# Nanobody replacements against a DUF5615 domain-containing protein

The target is a DUF5615 domain-containing protein from Bacteroidota.

Target sequence: MKILLDENLPVKLKFNLTEFDTYTVRDMSWNSYKNGALLKAAVENEFICFITSDKNIQFQHKLSELNLSFIILNIKLLKWEYIEPLVEKLKETIKTAEIGKIYSIHN

Starting nanobody, numbered sequentially rather than by an antibody scheme: QVQLVESGGGLVQAGGSLRLSCAASGFTFPIDFMAWYRQAPGKEREWVAAILLEGGETKYADSVKGRFTISRDNAKNTVYLQMNSLKPEDTAVYYCYVYARRQYWGQGTQVTVSA

Predicted structure:
Amino acid sequence: MKILLDENLPVKLKFNLTEFDTYTVRDMSWNSYKNGALLKAAVENEFICFITSDKNIQFQHKLSELNLSFIILNIKLLKWEYIEPLVEKLKETIKTAEIGKIYSIHN
Amino acid sequence: QVQLVESGGGLVQAGGSLRLSCAASGFTFPIDFMAWYRQAPGKEREWVAAILLEGGETKYADSVKGRFTISRDNAKNTVYLQMNSLKPEDTAVYYCYVYARRQYWGQGTQVTVSA
């Protein structure tokens, strides 16, 4: 399963997702891409899931038309201590996520 | 000028042991974690083990738990994979992986485990 992590997510999250084929936006050299270009590149490079903490993504694009699933980490601060409790739920959601669907994960 | 140099691969009988090494050099950012991946003929590359350099936390794929040990020498920026109780299904090209702001891959070293 090829997974894309949005820029600025903590490195410990990538470390905890090593069991998946996980790339960051920076791994792909897409860190200068705007959201529309980023999501198009993800589809073109066979990514199936995009993980972000940007809650506004669900309002900015026609996401149901993209061949991607979307997981939003609903966290108060972009820090590892707020993400760590969500890791097991995140792994479960990655495994079951449907293309074109948006999932929000919170405590 | 980033370099990942793997060594220690080879041919070994089932039940035997090998120790892989990967020396990392030329990085301009601190290394966050190092890992080993492997790819058997006709299969997708799979993760084997990882070590977080801060604090030394380790993780292992279920297929190697209890048999493989990842370790590091921070002074030399070197990661090791001690592989014990080797099985024919461990036969693969083993790749060193470094994450330092982005990912970097080694060229791979062949491990062959004969019955």

All structures and changes in binding described here are computed, and none has been checked by experiment.

## CDR1 and the neighbouring loops

Explain what F33R+Y99F+R102Y does to the binding of the starting nanobody.

Prediction: It greatly impairs binding, and the mutant cannot be placed reliably on the target. Binder F33, in CDR1, normally lies against target V11, K14, F15 and T18, where a charged arginine probably fits poorly. The CDR3 replacements may also matter: Y99 hydrogen-bonds to target T24, and R102 grazes target R26 and D27. The starting sequence remains the working design.

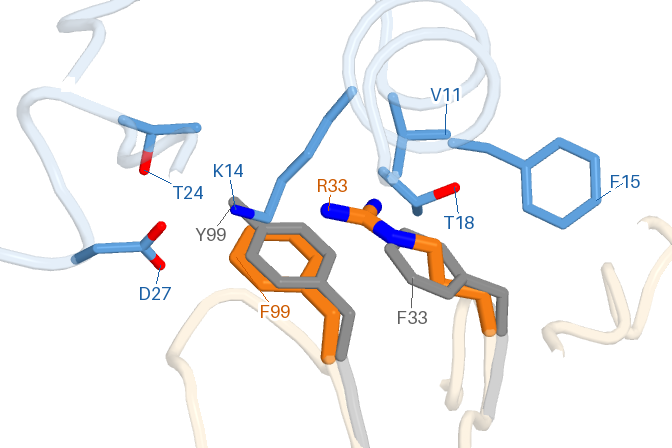
F33R+Y99F laid onto the starting pose near target V11, K14, F15 and T24, with old side chains gray, new ones orange and target residues blue. The close-ups each come from a single predicted structure, whose polar contacts are dashed; the description keeps to bonds found in a majority of the models.

What consequence does F29Y+E57G have for binding?

Prediction: Essentially none. Binder position 29 makes no lasting contact with either ring. In CDR2, glycine gives up most of E57's contact with target F15, while binder K59 gains a hydrogen bond to the backbone of target N16. The glutamate seems dispensable, but neither replacement is kept.

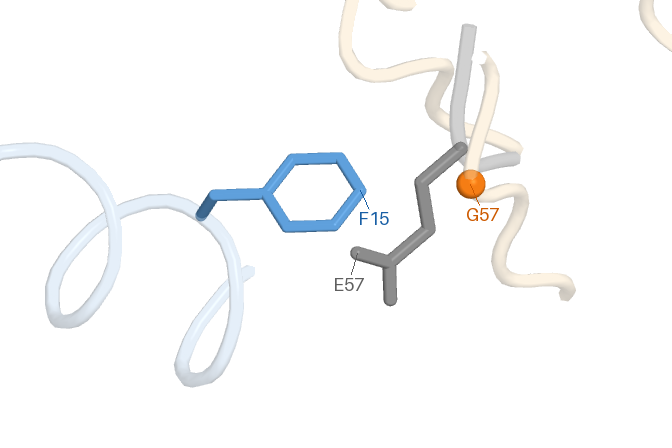
E57G beside target F15.

Does F33L+R101W make the nanobody stickier?

Prediction: No, far less sticky, with no dependable binding pose. Leucine keeps binder position 33 hydrophobic but lacks the broad ring that meets target V11, K14, F15 and T18. A bulky tryptophan replacing CDR3's R101, near target R26, could also be responsible.

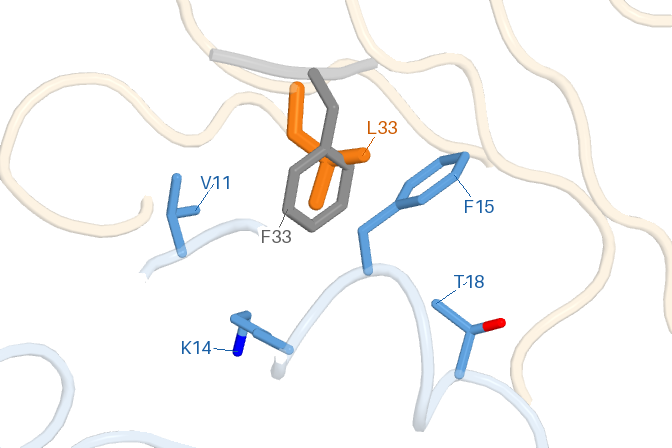
F33L with target V11, K14, F15 and T18.

Does F33I+R102W outperform the working design at binding?

Prediction: No, it underperforms badly, and its placement is uncertain. Binder R102 has only a marginal contact to lose, so suspicion falls on exchanging the flat F33 ring for a branched chain, although the tryptophan may be too large for its site.

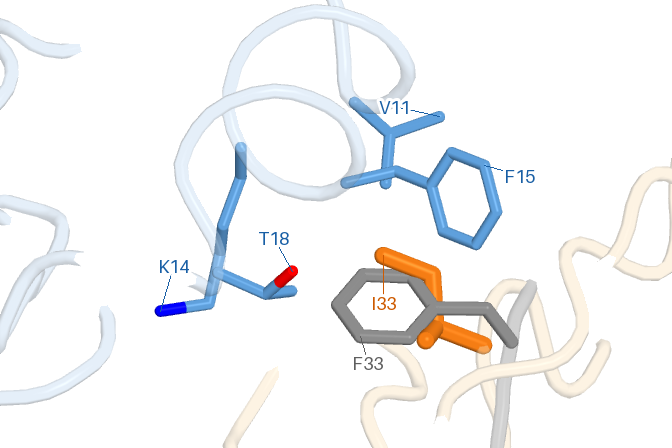
F33I laid onto the starting pose, with target V11, K14, F15 and T18.

Is Y99F+R101Y expected to keep, gain or lose binding?

Prediction: It is likely to keep it. Binder F99 loses the hydrogen bond to target T24 but still lies against target V11 and K14. Binder Y101 rests on target R26, removing a close pairing of positive charges. Either both effects are small or they cancel, and the pair is not adopted. Y99F alone now looks an unlikely cause of the first mutant's loss.

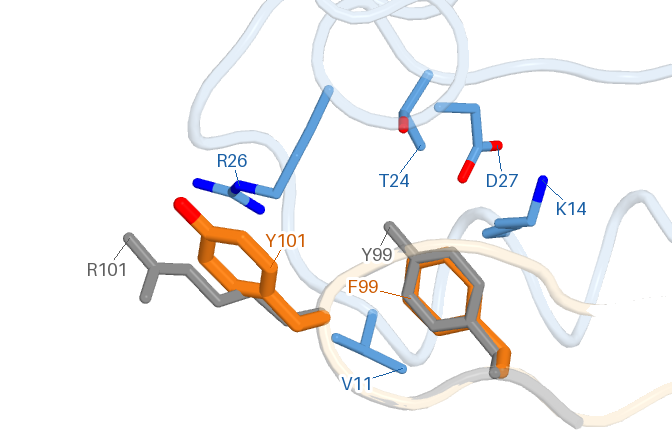
Y99F+R101Y with target V11, K14, T24 and R26.

Explain what F33N+L52I does to binding.

Prediction: It severely impairs binding, leaving no convincing pose. Binder F33 and CDR2's L52 both touch target F15, and L52 also reaches target K12. Making one small and polar while moving the branch point of the other plausibly spoils their shared hydrophobic surface.

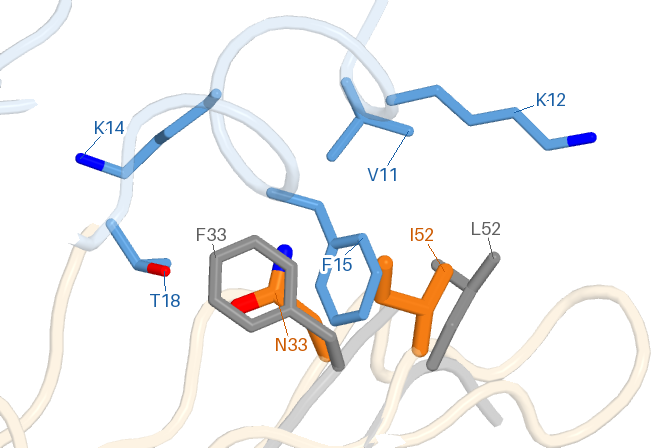
F33N+L52I laid onto the starting pose, with target V11, K12, K14 and F15.

What consequence does Y99W+R101K have for binding?

Prediction: Binding becomes weaker. Binder W99 still meets target V11 and K14 and now reaches target D27, but the hydrogen bond to target T24 is gone. Binder K101 only brushes target R26. Since F99 lacks the same bond without an overall penalty, the larger ring may fit less well, though the lysine is not cleared.

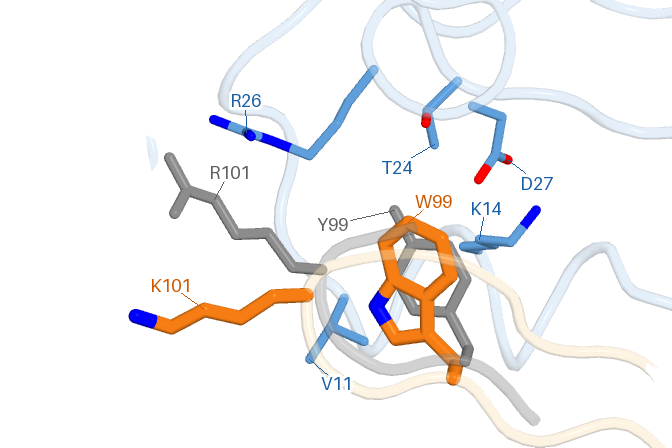
Y99W+R101K with target V11, K14, T24, R26 and D27.

## Around target V11 and K14

Does F33Y+L52Y+Y97W make the nanobody stickier?

Prediction: No, about equally sticky, so the working design stands. Binder Y33 keeps the contacts with target V11, K14 and F15, though not T18, and binder Y52 still meets target K12 and F15. In CDR3, W97 leans on target K14 where Y97 hydrogen-bonded to it.

Elsewhere, binder E57 gains a salt bridge to target K12, and binder K59 and Y99 gain hydrogen bonds to target N16 and D27 respectively, while binder Q103 lets go of D27. Tyrosine is the first replacement at 33 to leave the pose intact, suggesting that the aromatic ring matters.

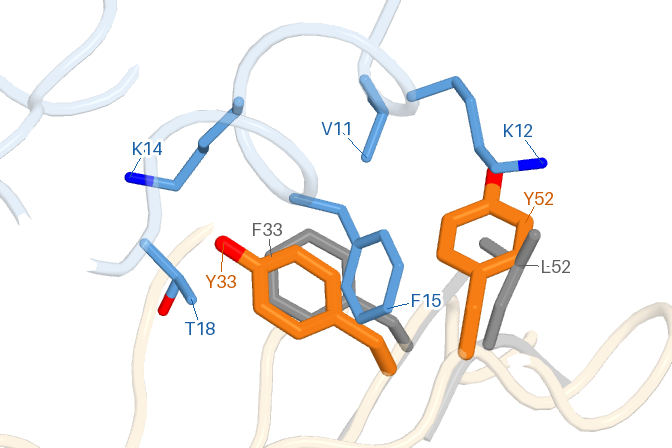
F33Y+L52Y with target V11, K12, K14, F15 and T18.

Does F33N+Y97R outperform the working design?

Prediction: No, it binds far worse and has no trustworthy pose. The ring at binder position 33 is missing again, and Y97's hydrogen bond to target K14 gives way to a positive charge that may repel that lysine. Either could account for the loss.

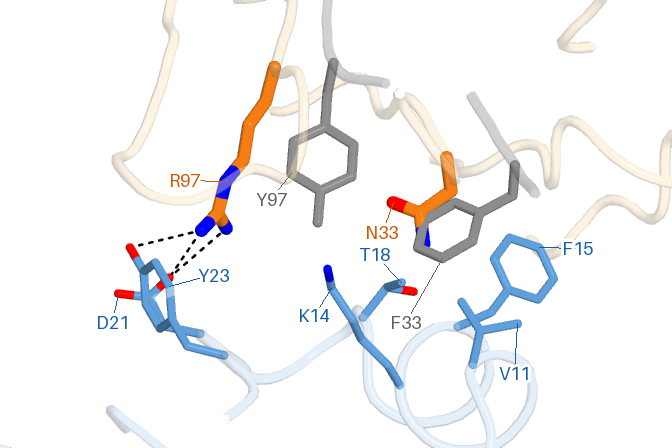
F33N+Y97R with target K14, F15, T18, D21 and Y23.

Should D32G+Y99N keep, gain or lose binding?

Prediction: It is likely to lose a great deal, and its position on the target is unresolved. Binder D32 and Y99 both touch target V11. Glycine removes one side chain and asparagine shortens the other, probably leaving that hydrophobic spot poorly covered even with F33 present.

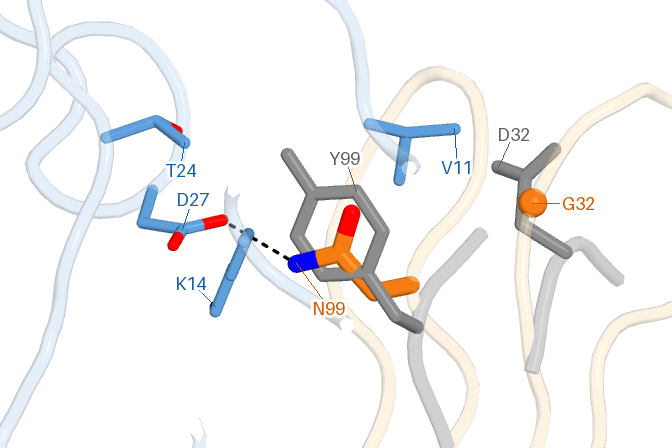
D32G+Y99N with target V11, K14, T24 and D27.

Explain what Y99I+R101S+R102L does to binding.

Prediction: It sharply impairs binding, and no reliable complex emerges. Isoleucine can supply neither binder Y99's flat face against target V11 and K14 nor its bond to target T24. Both CDR3 arginines near target R26 also go, so the blame cannot be assigned to one position.

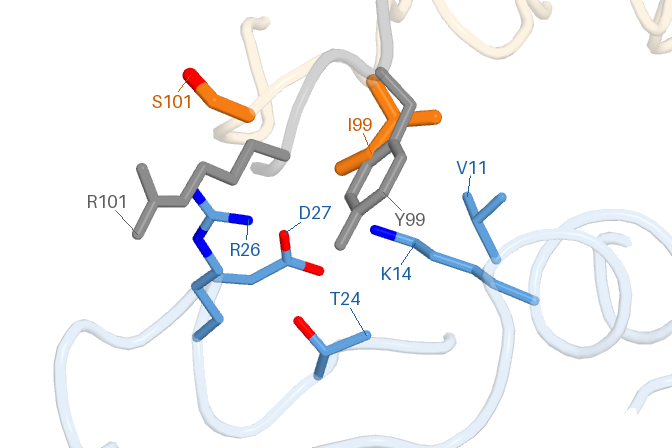
Y99I+R101S with target V11, K14, T24, R26 and D27.

What consequence does D32M+E57W have for binding?

Prediction: Binding becomes much weaker, with the pose in doubt. Binder D32 touches target V11 and binder E57 touches target F15, so more hydrophobic side chains might seem suitable. The contacts do not explain the result, although crowding by either larger residue is possible.

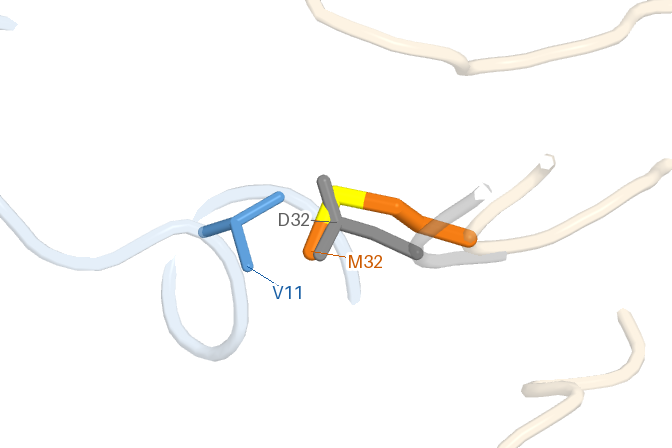
D32M beside target V11.

Does Y97V+Y99V+R101N make the nanobody stickier?

Prediction: No, less sticky, although it still docks. Binder V97 loses steady contact, V99 keeps target K14 but not V11 or T24, and N101 just grazes target R26. New hydrogen bonds from binder R45 to target Y23 and from binder Q103 to target K14 apparently cannot make up for the lost rings. A ring at 99 thus seems helpful without being essential for docking.

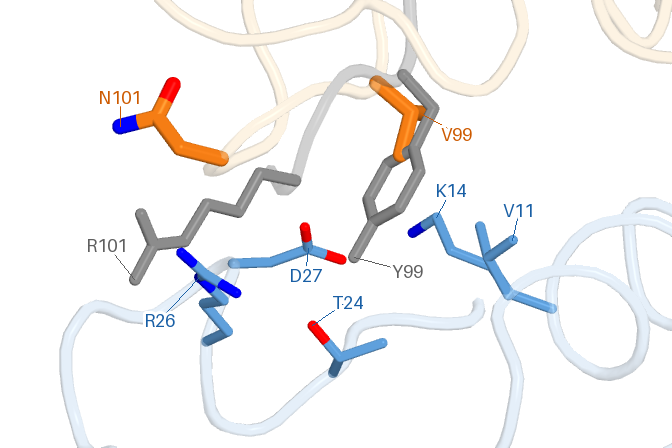
Y99V+R101N with target V11, K14, T24 and R26.

## CDR2 and target F15

Does L52W+R101D outperform the working design?

Prediction: No, it falls far short and cannot be positioned with confidence. Aspartate at binder position 101 might be expected to attract target R26, but no benefit shows. Binder position 52 accepted tyrosine against target K12 and F15, so tryptophan may exceed the available room. The two effects cannot be separated.

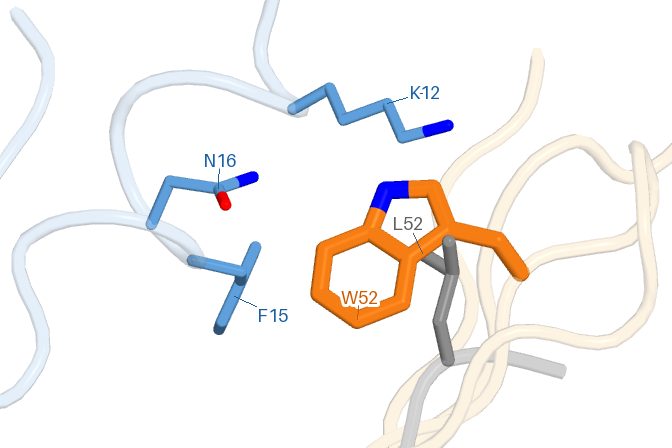
L52W with target K12, F15 and N16.

Is I51V+E57M+R101S likely to keep, gain or lose binding?

Prediction: It is likely to keep it, and the mutant is not carried forward. Binder V51, like I51, hardly reaches target F15, while M57 maintains the contact that glutamate made with that ring. Binder S101 removes the like-charge pairing with target R26. Binder K59 gains hydrogen bonds to target T18 and the backbone of F15 and N16, yet these additions bring no clear advantage.

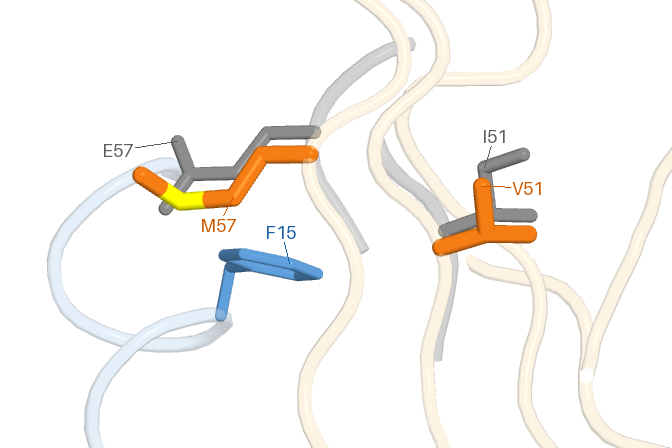
I51V+E57M beside target F15.

Explain what E57L+K59R does to binding.

Prediction: It enhances binding, and this mutant becomes the working design. Binder L57 offers a nonpolar surface to target F15. Binder R59 keeps lysine's contacts with target F15 and N16, hydrogen-bonds to their backbone and to target T18, and forms a salt bridge with target E19. It remains near the positive target K91, and binder Y97 loses its bond to target K14.

Arginine's broad, charged tip suits a site where a helix runs into an acidic loop. The previous mutant had similar hydrogen bonds without a gain, which points toward the salt bridge, but leucine may share the credit.

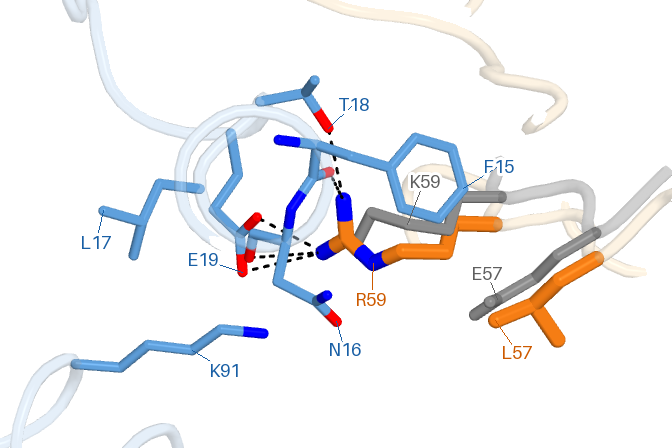
E57L+K59R with target F15, N16, T18, E19 and K91.

## CDR3 and positions outside the contact surface

What consequence does M34G+Y99F have for binding?

Prediction: Binding becomes stronger, and both replacements join the working design. Binder Y99 no longer hydrogen-bonds to target T24 in this background, so its hydroxyl is probably cheap to lose. F99 rests against target V11, K14 and now T24. Binder Y37, in the framework, gains a hydrogen bond to the backbone of target T18, while binder L52 loses touch with target K12.

Position 34 in CDR1 has no steady contact before or after, but may act indirectly. Y99F brought no gain alongside R101Y, so it cannot simply be credited here.

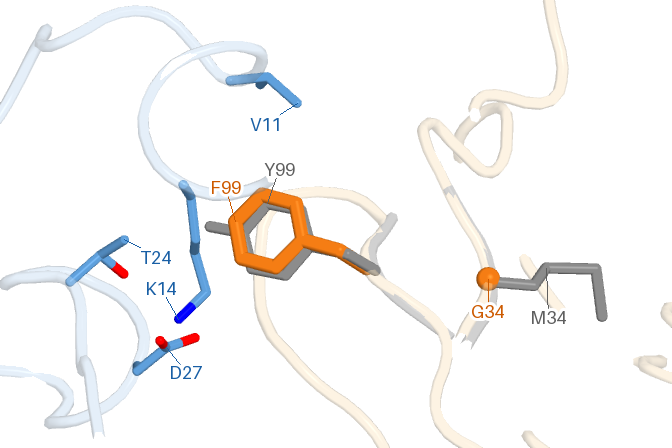
M34G+Y99F with target V11, K14, T24 and D27.

Does L53F+E54D+R102I make the nanobody stickier?

Prediction: Yes, stickier, and all three replacements are kept. Binder positions 53 and 54, in CDR2, stay out of steady contact. Binder R102 only skims target R26, D27 and S29, whereas I102 settles against R26 and D27. A compact, uncharged side chain may fit better beside the target's arginine, although indirect help from CDR2 cannot be excluded.

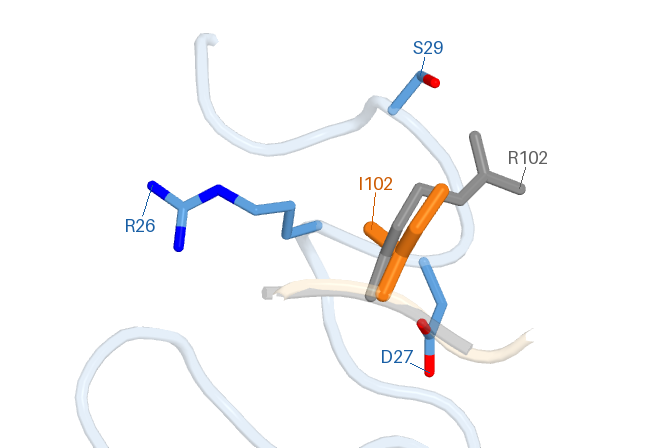
R102I with target R26, D27 and S29.

## What the target wants from a binder

The best design carries M34G+L53F+E54D+E57L+K59R+Y99F+R102I. It is predicted to bind far better than the starting nanobody, with a confidently modelled interface.

Its sequence: QVQLVESGGGLVQAGGSLRLSCAASGFTFPIDFGAWYRQAPGKEREWVAAILFDGGLTRYADSVKGRFTISRDNAKNTVYLQMNSLKPEDTAVYYCYVFARIQYWGQGTQVTVSA

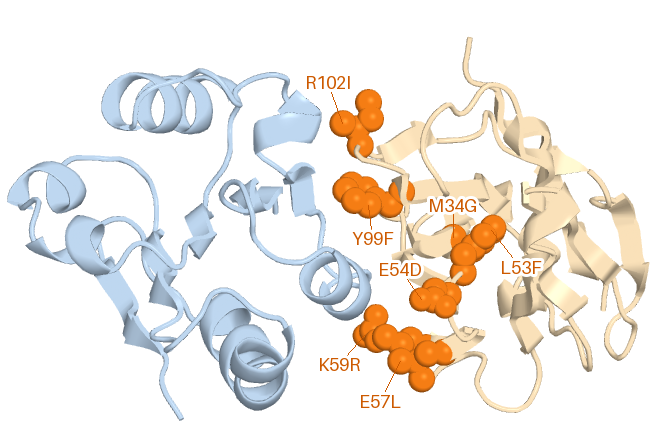
The whole final complex, with the target pale blue, the binder pale orange and side chains that differ from the start shown as orange spheres.

The predictions favor a largely hydrophobic cover over target V11, K14 and F15. Binder position 33 appears to need phenylalanine or tyrosine, and position 99 does best with a similar ring. Binder A50, L52 and L57 surround target F15, while D32 touches target V11.

Around that core, the predictions favor polar partners for the target's loop. Binder R59 reaches target T18 and E19, framework Y37 and W47 hydrogen-bond to target T18, and framework R45 pairs with target D21. At the CDR3 edge, the favored design has a compact hydrophobic I102 against target R26 and D27, with binder Q103 hydrogen-bonding to target K14 and D27. Binder position 101 tolerates tyrosine or serine, but removing its positive charge brings no clear predicted gain.

The main things to avoid are a nonaromatic residue at binder position 33 and a small one at 99. Replacing D32 also looks risky, as does tryptophan at 52, 57, 99, 101 or 102. Each of these appears only alongside other replacements, so the warnings are inferences from the predicted behavior of whole mutants.